The binder covers a largely helical, acidic surface of a DUF4259 domain-containing protein from Corynebacterium. It is a 125-residue nanobody with three variable loops, CDR1 to CDR3. All structures and outcomes here are computed predictions rather than measurements, and real binding may differ.

Target sequence: MSTWDHIIFEDEAVQEFFEDLDELDYTDLSMALKDAIVDATKNAEPGQQDYTVGLGASSLVAIWSGAPYAVADIADRFPFVRGHIGHASQELVDAALELLDGELERLGDDAPEGLETYVEALS

Starting binder: QVQLQESGGGLVQAGGSLRLSCTTSGFLLSLSVISWFRQAPGEEREFVGEILYSDGSTRYADSVKGRFTISRDNAKNTFYLQMNSLKTEDTAVYYCARGFFFYGRTVLGKRSGPWGQGTQVTVSS

The two are predicted to dock like this:
């Protein structure tokens, strides 16, 4: 059974995007996440890599807002996963919520276990 | 991971032209930036110019502005550095790298791993 955190954080595009964020300070990281989320919302469709990366960025913001995660290596590979828990700006949270809630609604009964929890963490 | 490979270097006389290629082997996100850098022996790596993947906007270092042009092949994920009016001081190993664009900044990280071998451009007088 695949929970949302396994689905999204093990995605190759999401992992490659996270590698692009390596070594950014919080200000630059936060701006990069927001830009990826907004681009996914405005310019991408489900199934496109930019959309999936936006979902990954939004899900990281959900972790910073208290969502649980069990994916084995992600926090070890990317120190920023734990490093900014409790520190996401409301602007970033609002952008992430818009995209993830849209995905939850789009999937309906097909939503993976854990996605609703991620949306709730951003609410 | 995206892998980037430079090619097209060579020996050219001052005043001549040369076109370098940067070929990617992975996917590029809309906010990706492809940047060209160069390094002469004993010097630090120097920014040359860059292109934003989504809209093709370019920026150039002052030392090459008006002489160098960056472009892309939409179908093949290949990026070009057209170098005209070459000078002996343009002699260097040229590298391409992927960055990530956000409002007013290019951010270069370790997205392609260590720098590649680059491609040597030698401009003779």

Residues are numbered sequentially along each chain, not by an antibody scheme. Each round alters the template, the best design so far, and is compared with it. Substitutions carry forward only when they improve on it.

## Round 1

True or false: the R98E/F102R variant binds less tightly than the template. True, it is predicted to bind less tightly.

In the template's CDR3, Arg98 forms a salt bridge with target Asp20, and Phe102 rests against target Asp28, Met31 and Ala32. The variant cannot be placed reliably. Repulsion between Glu98 and Asp20 is plausible, but either substitution could be responsible.

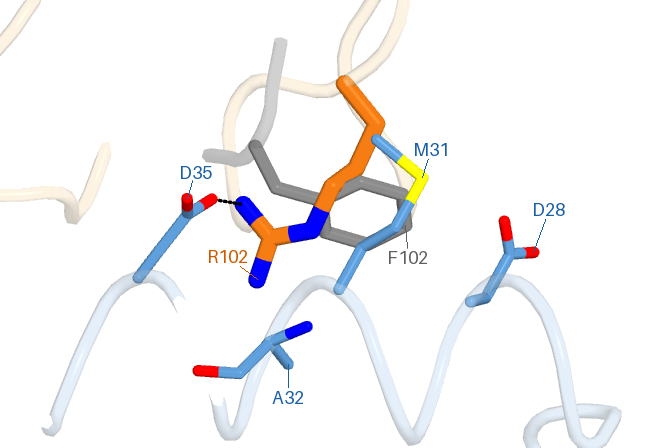
F102R, with the old side chain gray, the new one orange, and target Asp28, Met31, Ala32 and Asp35 blue. Throughout, dashed lines are the polar contacts of just the one model drawn; the text counts only contacts that most of the models share.

## Round 2

Is binding impaired by L31N? Yes, predicted binding is impaired.

Leu31 in CDR1 lies against target Asp35, and with asparagine no dependable complex emerges. The side chains are similar in size, suggesting that leucine's nonpolar character matters.

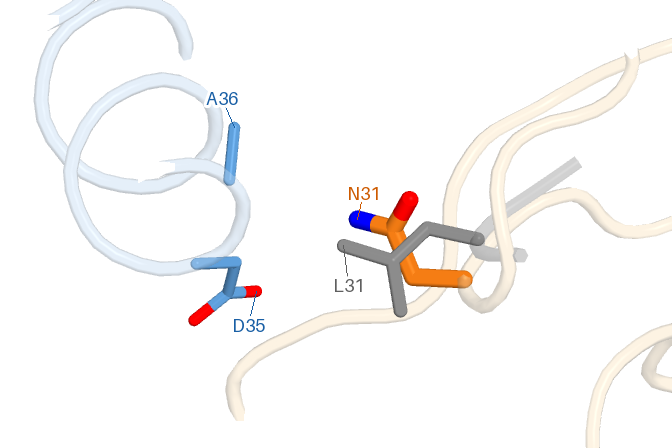
L31N beside target Asp35 and Ala36.

## Round 3

Is Y103D/V107R bad news for binding? Yes, modelled binding suffers.

In CDR3, Tyr103 touches target Met31 and Asp35, while Val107 touches target Leu24. The variant's placement is uncertain. An aspartate near Asp35 may be repelled, though the bulky new arginine could also contribute.

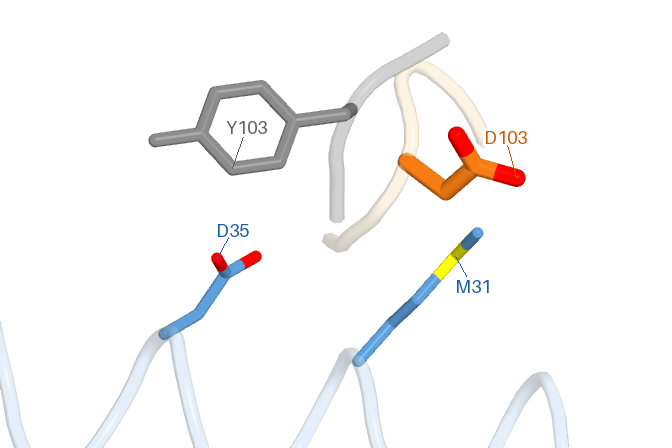
Y103D beside target Met31 and Asp35.

## Round 4

Does G109L weaken or strengthen association with the target? It greatly strengthens the predicted association, and this variant becomes the template.

Gly109 in CDR3 has no consistent partner, whereas leucine reaches target Asp20, probably covering surface that glycine leaves bare. Binder Phe27 also gains contact with target Val53, and binder Arg111 a backbone hydrogen bond to target Glu23. In exchange, binder Ser30 and Val107 release target Asp50 and Leu24, respectively.

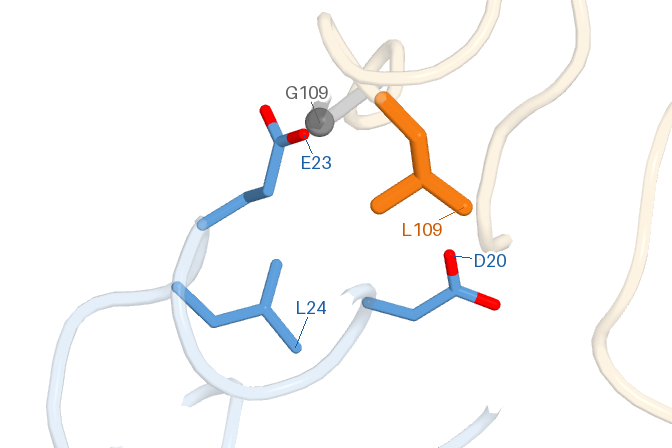
G109L near target Asp20, Glu23 and Leu24.

## Round 5

Would R98Q be a step backward for this binder? Yes, computed binding worsens.

Neutral glutamine loses the salt bridge to target Asp20 and finds no lasting contact. New bridges, from binder Lys110 to target Asp22 and Glu23 and from binder Arg111 to Asp20, apparently cannot replace a positive charge at position 98.

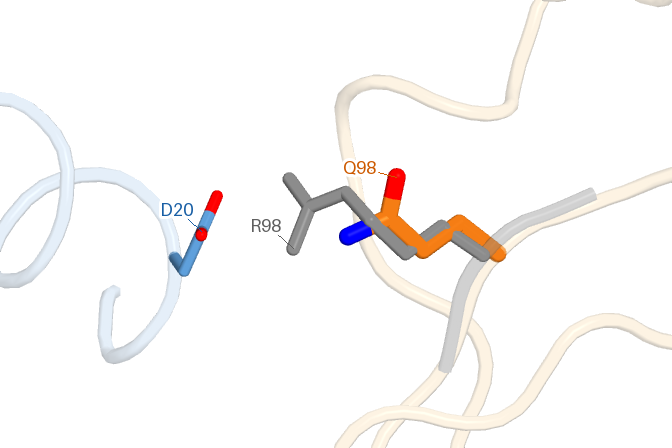
R98Q beside target Asp20.

## Round 6

Is L31T/K110S likely to harm binding? Yes, it is expected to be very harmful.

Binder Leu31 contacts target Ala32 and Asp35, and Lys110 in CDR3 makes a backbone hydrogen bond to target Glu23. No reliable arrangement is found for the variant. Since serine could keep a backbone bond, the smaller, polar threonine is the likelier cause, though this is not isolated.

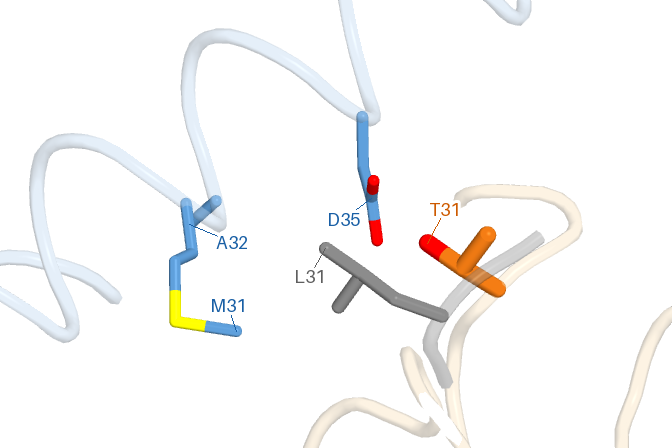
L31T near target Met31, Ala32 and Asp35.

## Round 7

True or false: R98L/K110D loosens the binder's hold on the target. True, the predicted hold is far looser.

Binder Arg98 pairs with target Asp20 and binder Lys110 bonds to target Glu23, but the variant has no trustworthy placement. Removing two positive charges and adding a negative one probably suits this acidic patch poorly.

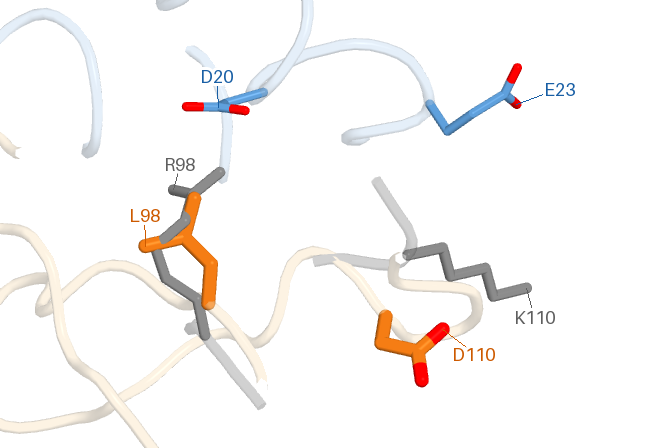
R98L/K110D near target Asp20 and Glu23.

## Round 8

Is binding impaired by L109Y? Yes, severely, according to the prediction.

Tyrosine fails to keep leucine's contact with target Asp20. Binder Phe100 and Tyr103 lose target Ala32 and Met31, respectively, and CDR1's contacts rearrange. The larger, rigid ring may not fit where leucine does.

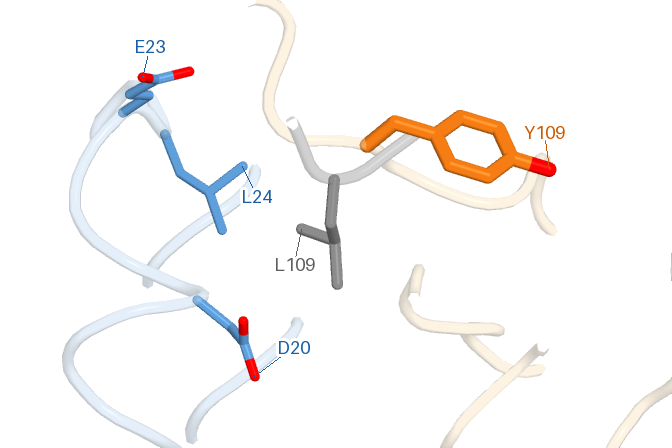
L109Y near target Asp20, Glu23 and Leu24.

## Round 9

Is S30Y/L31H bad news for binding? Yes, computed binding suffers badly.

In CDR1, Ser30 only grazes target Asp39, while Leu31 meets target Ala32 and Asp35. Both new residues hydrogen-bond to Asp35, but histidine loses Ala32. Burying polar groups may cost more than the bonds repay, although the contacts do not fully explain so large a drop.

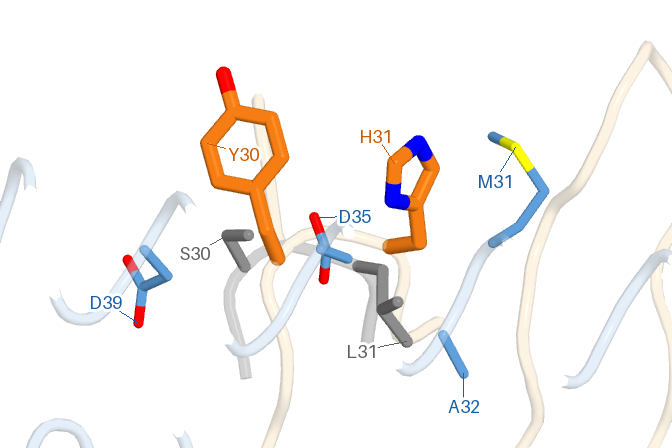
S30Y/L31H near target Met31, Ala32, Asp35 and Asp39.

## Round 10

Does L29I/S30R weaken or strengthen the association? Neither, to any clear degree, in the prediction, so the template stays.

At CDR1 position 29, isoleucine keeps leucine's contact with target Phe17 but loses Val53. Binder Arg30 reaches further than serine, lying along target Asp35 and Asp39 and forming a salt bridge with the former. Gains and losses, here and elsewhere, may cancel.

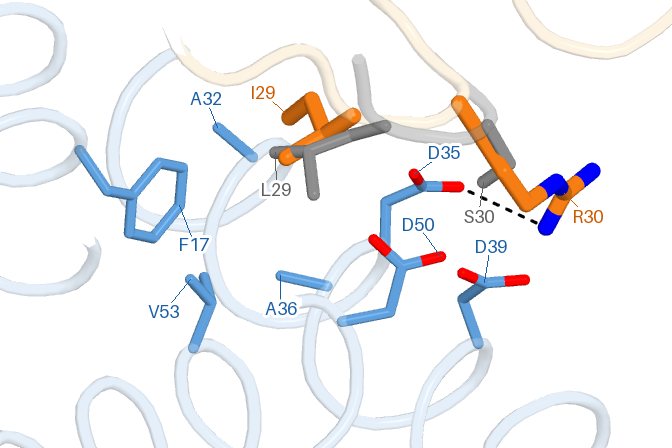
L29I/S30R near target Phe17, Asp35, Asp39 and Val53.

## Round 11

Would R105G/L109I be a step backward? Yes, modelled binding worsens sharply.

Glycine removes the salt bridge from Arg105 in CDR3 to target Asp28, and isoleucine loses leucine's contact with target Asp20. The binder shifts position, perhaps because both anchors go together. Their separate contributions are unknown.

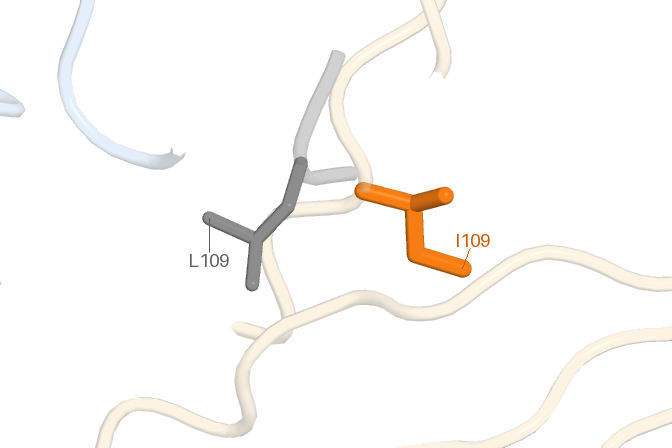
L109I, with the old binder laid onto the new pose and no target residue close enough to draw.

## Round 12

Is F100K likely to be harmful to binding? Yes, the predicted harm is large.

Phe100 in CDR3 nestles among target Phe17, Asp20, Leu24 and Ala32. With lysine, no convincing complex forms. This mostly nonpolar spot probably accommodates a charge poorly, despite the surrounding acids.

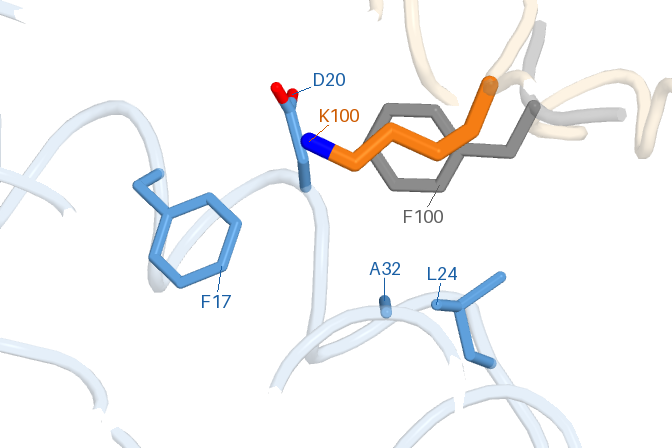
F100K among target Phe17, Asp20, Leu24 and Ala32.

## Round 13

True or false: the L31I/L109T variant binds less tightly than the template. True, its computed binding is weaker.

Binder Ile31 keeps target Asp35 but trades Ala32 for Ala36 and Asp39. Binder Thr109 still touches target Asp20, while binder Arg111 loses its backbone bond to target Glu23. Both new side chains branch nearer the backbone than leucine and may fit less snugly.

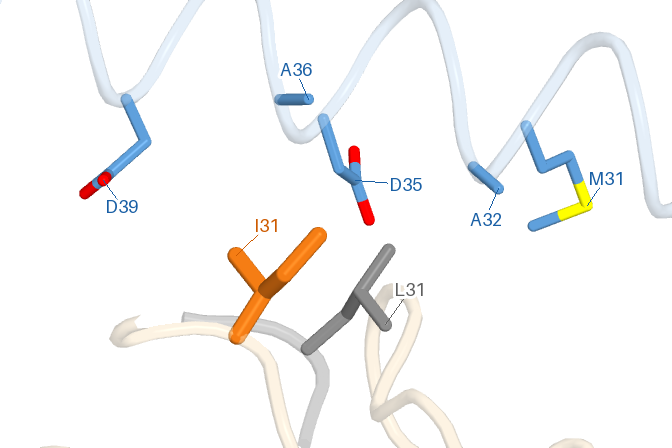
L31I near target Met31, Ala32, Asp35, Ala36 and Asp39.

## Round 14

Is binding impaired by F100Q? Yes, it is expected to be greatly impaired.

Without the ring that meets target Phe17, Asp20, Leu24 and Ala32, the binder again cannot be positioned reliably. Glutamine is neutral, so the problem it shares with lysine is probably the loss of a broad hydrophobic surface.

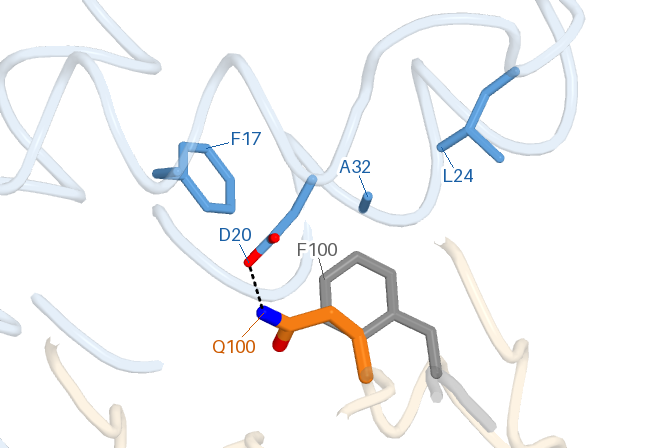
F100Q among target Phe17, Asp20, Leu24 and Ala32.

## Round 15

Is L29N/Y103G bad news for binding? No, good news: predicted binding rises, and both substitutions join the template.

Binder Asn29 keeps leucine's contact with target Phe17 but not Val53. Binder Gly103 exchanges tyrosine's contact with target Met31 for a backbone hydrogen bond to target Asp35. Binder Phe27 and Leu28 gain backbone bonds to target Glu16 and Gln49, respectively. The loops may settle closer, though neither substitution can be credited alone.

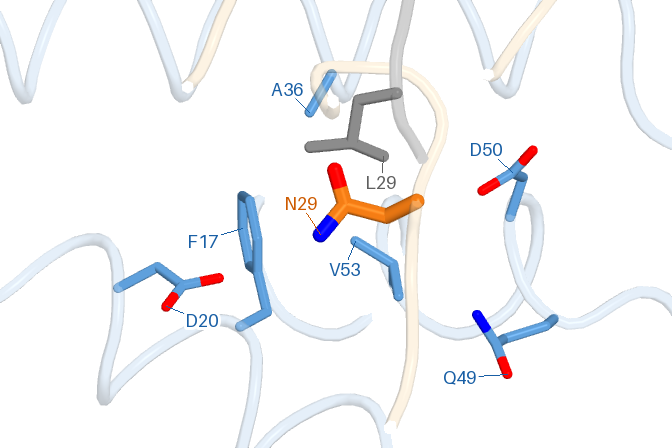
L29N near target Phe17, Gln49, Asp50 and Val53.

## Round 16

Does G26R/F102L weaken or strengthen the association? It strengthens the modelled association, and the pair is carried forward.

Gly26 in CDR1 hardly reaches target Glu16, whereas arginine lies against it and forms a salt bridge. Binder Leu102 keeps phenylalanine's contacts with target Asp28, Met31 and Ala32, giving up Leu24 and Asp35. Binder Arg111 gains a bridge to target Asp22. Better charge pairing is a plausible reason, but the substitutions are not tested separately.

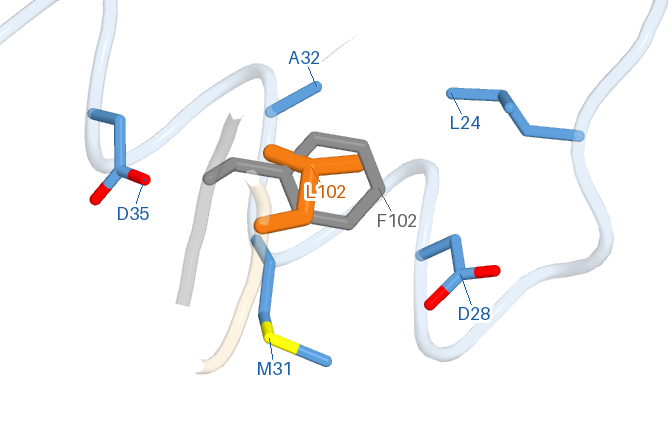
F102L near target Leu24, Asp28, Met31, Ala32 and Asp35.

## Round 17

Would R111S be a step backward? No, the prediction is more like standing still, and the template is unchanged.

Arg111 in CDR3 hydrogen-bonds to the backbone of target Glu19, bridges to target Asp22, and meets target Glu23 through packing and a backbone bond. Serine offers only a hydrogen bond to Glu23. The lost contacts apparently add little, perhaps because water competes for them.

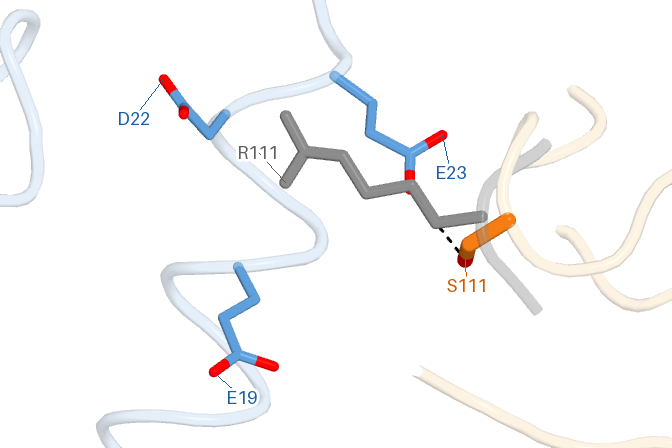
R111S near target Glu19, Asp22 and Glu23.

## Round 18

Is K110E likely to harm binding? No, it is predicted to be roughly neutral, and the template keeps lysine.

Glutamate preserves the backbone hydrogen bond to target Glu23, and binder Ser112 adds bonds to that residue. The charge reversal is probably tolerated because position 110 engages through its backbone.

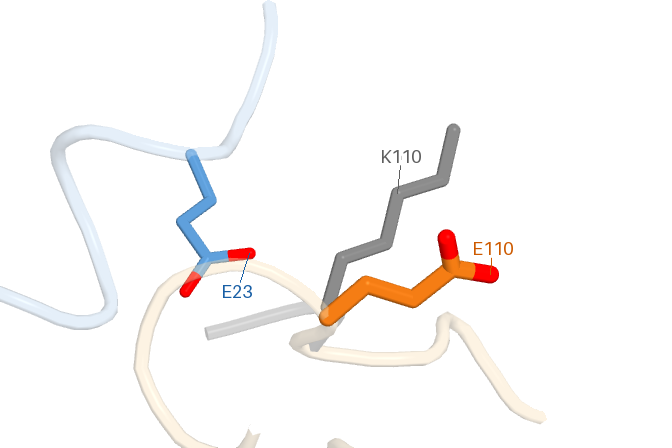
K110E beside target Glu23.

## The best design

The best design comes from round 16 and carries G26R/L29N/F102L/Y103G/G109L. It ranks far above the start, with a confidently predicted interface.

Its sequence: QVQLQESGGGLVQAGGSLRLSCTTSRFLNSLSVISWFRQAPGEEREFVGEILYSDGSTRYADSVKGRFTISRDNAKNTFYLQMNSLKTEDTAVYYCARGFFLGGRTVLLKRSGPWGQGTQVTVSS

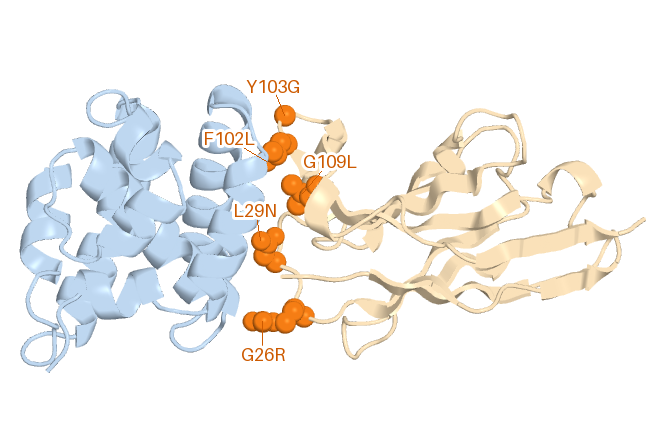
The whole final complex, with the target pale blue, the binder pale orange and side chains that differ from the start as orange spheres.

## What this target wants

The predictions favor hydrophobic anchors flanked by well-placed positive charges. On the binder, single substitutions support Phe100 against target Phe17 and Leu24, Leu31 against target Ala32 and Asp35, Leu109 over target Asp20, and Arg98 paired with that same aspartate.

Evidence from paired substitutions is less direct. It favors binder Arg26 and Arg105 opposite target Glu16 and Asp28, and a nonpolar residue at 102 against target Met31. Binder Asn29 and Gly103 help as a pair, although neither is among the final model's main contacts. Binder positions 110 and 111 tolerate the single changes tried.

The predictions argue against polar replacements at binder positions 31 and 100, losing the positive charge at 98, and glycine or tyrosine at 109. Variants with isoleucine or threonine at 31 or 109 also fare worse, always alongside another change. Even on this acidic surface, positive charge appears useful only where it meets a suitable partner and leaves the hydrophobic anchors intact.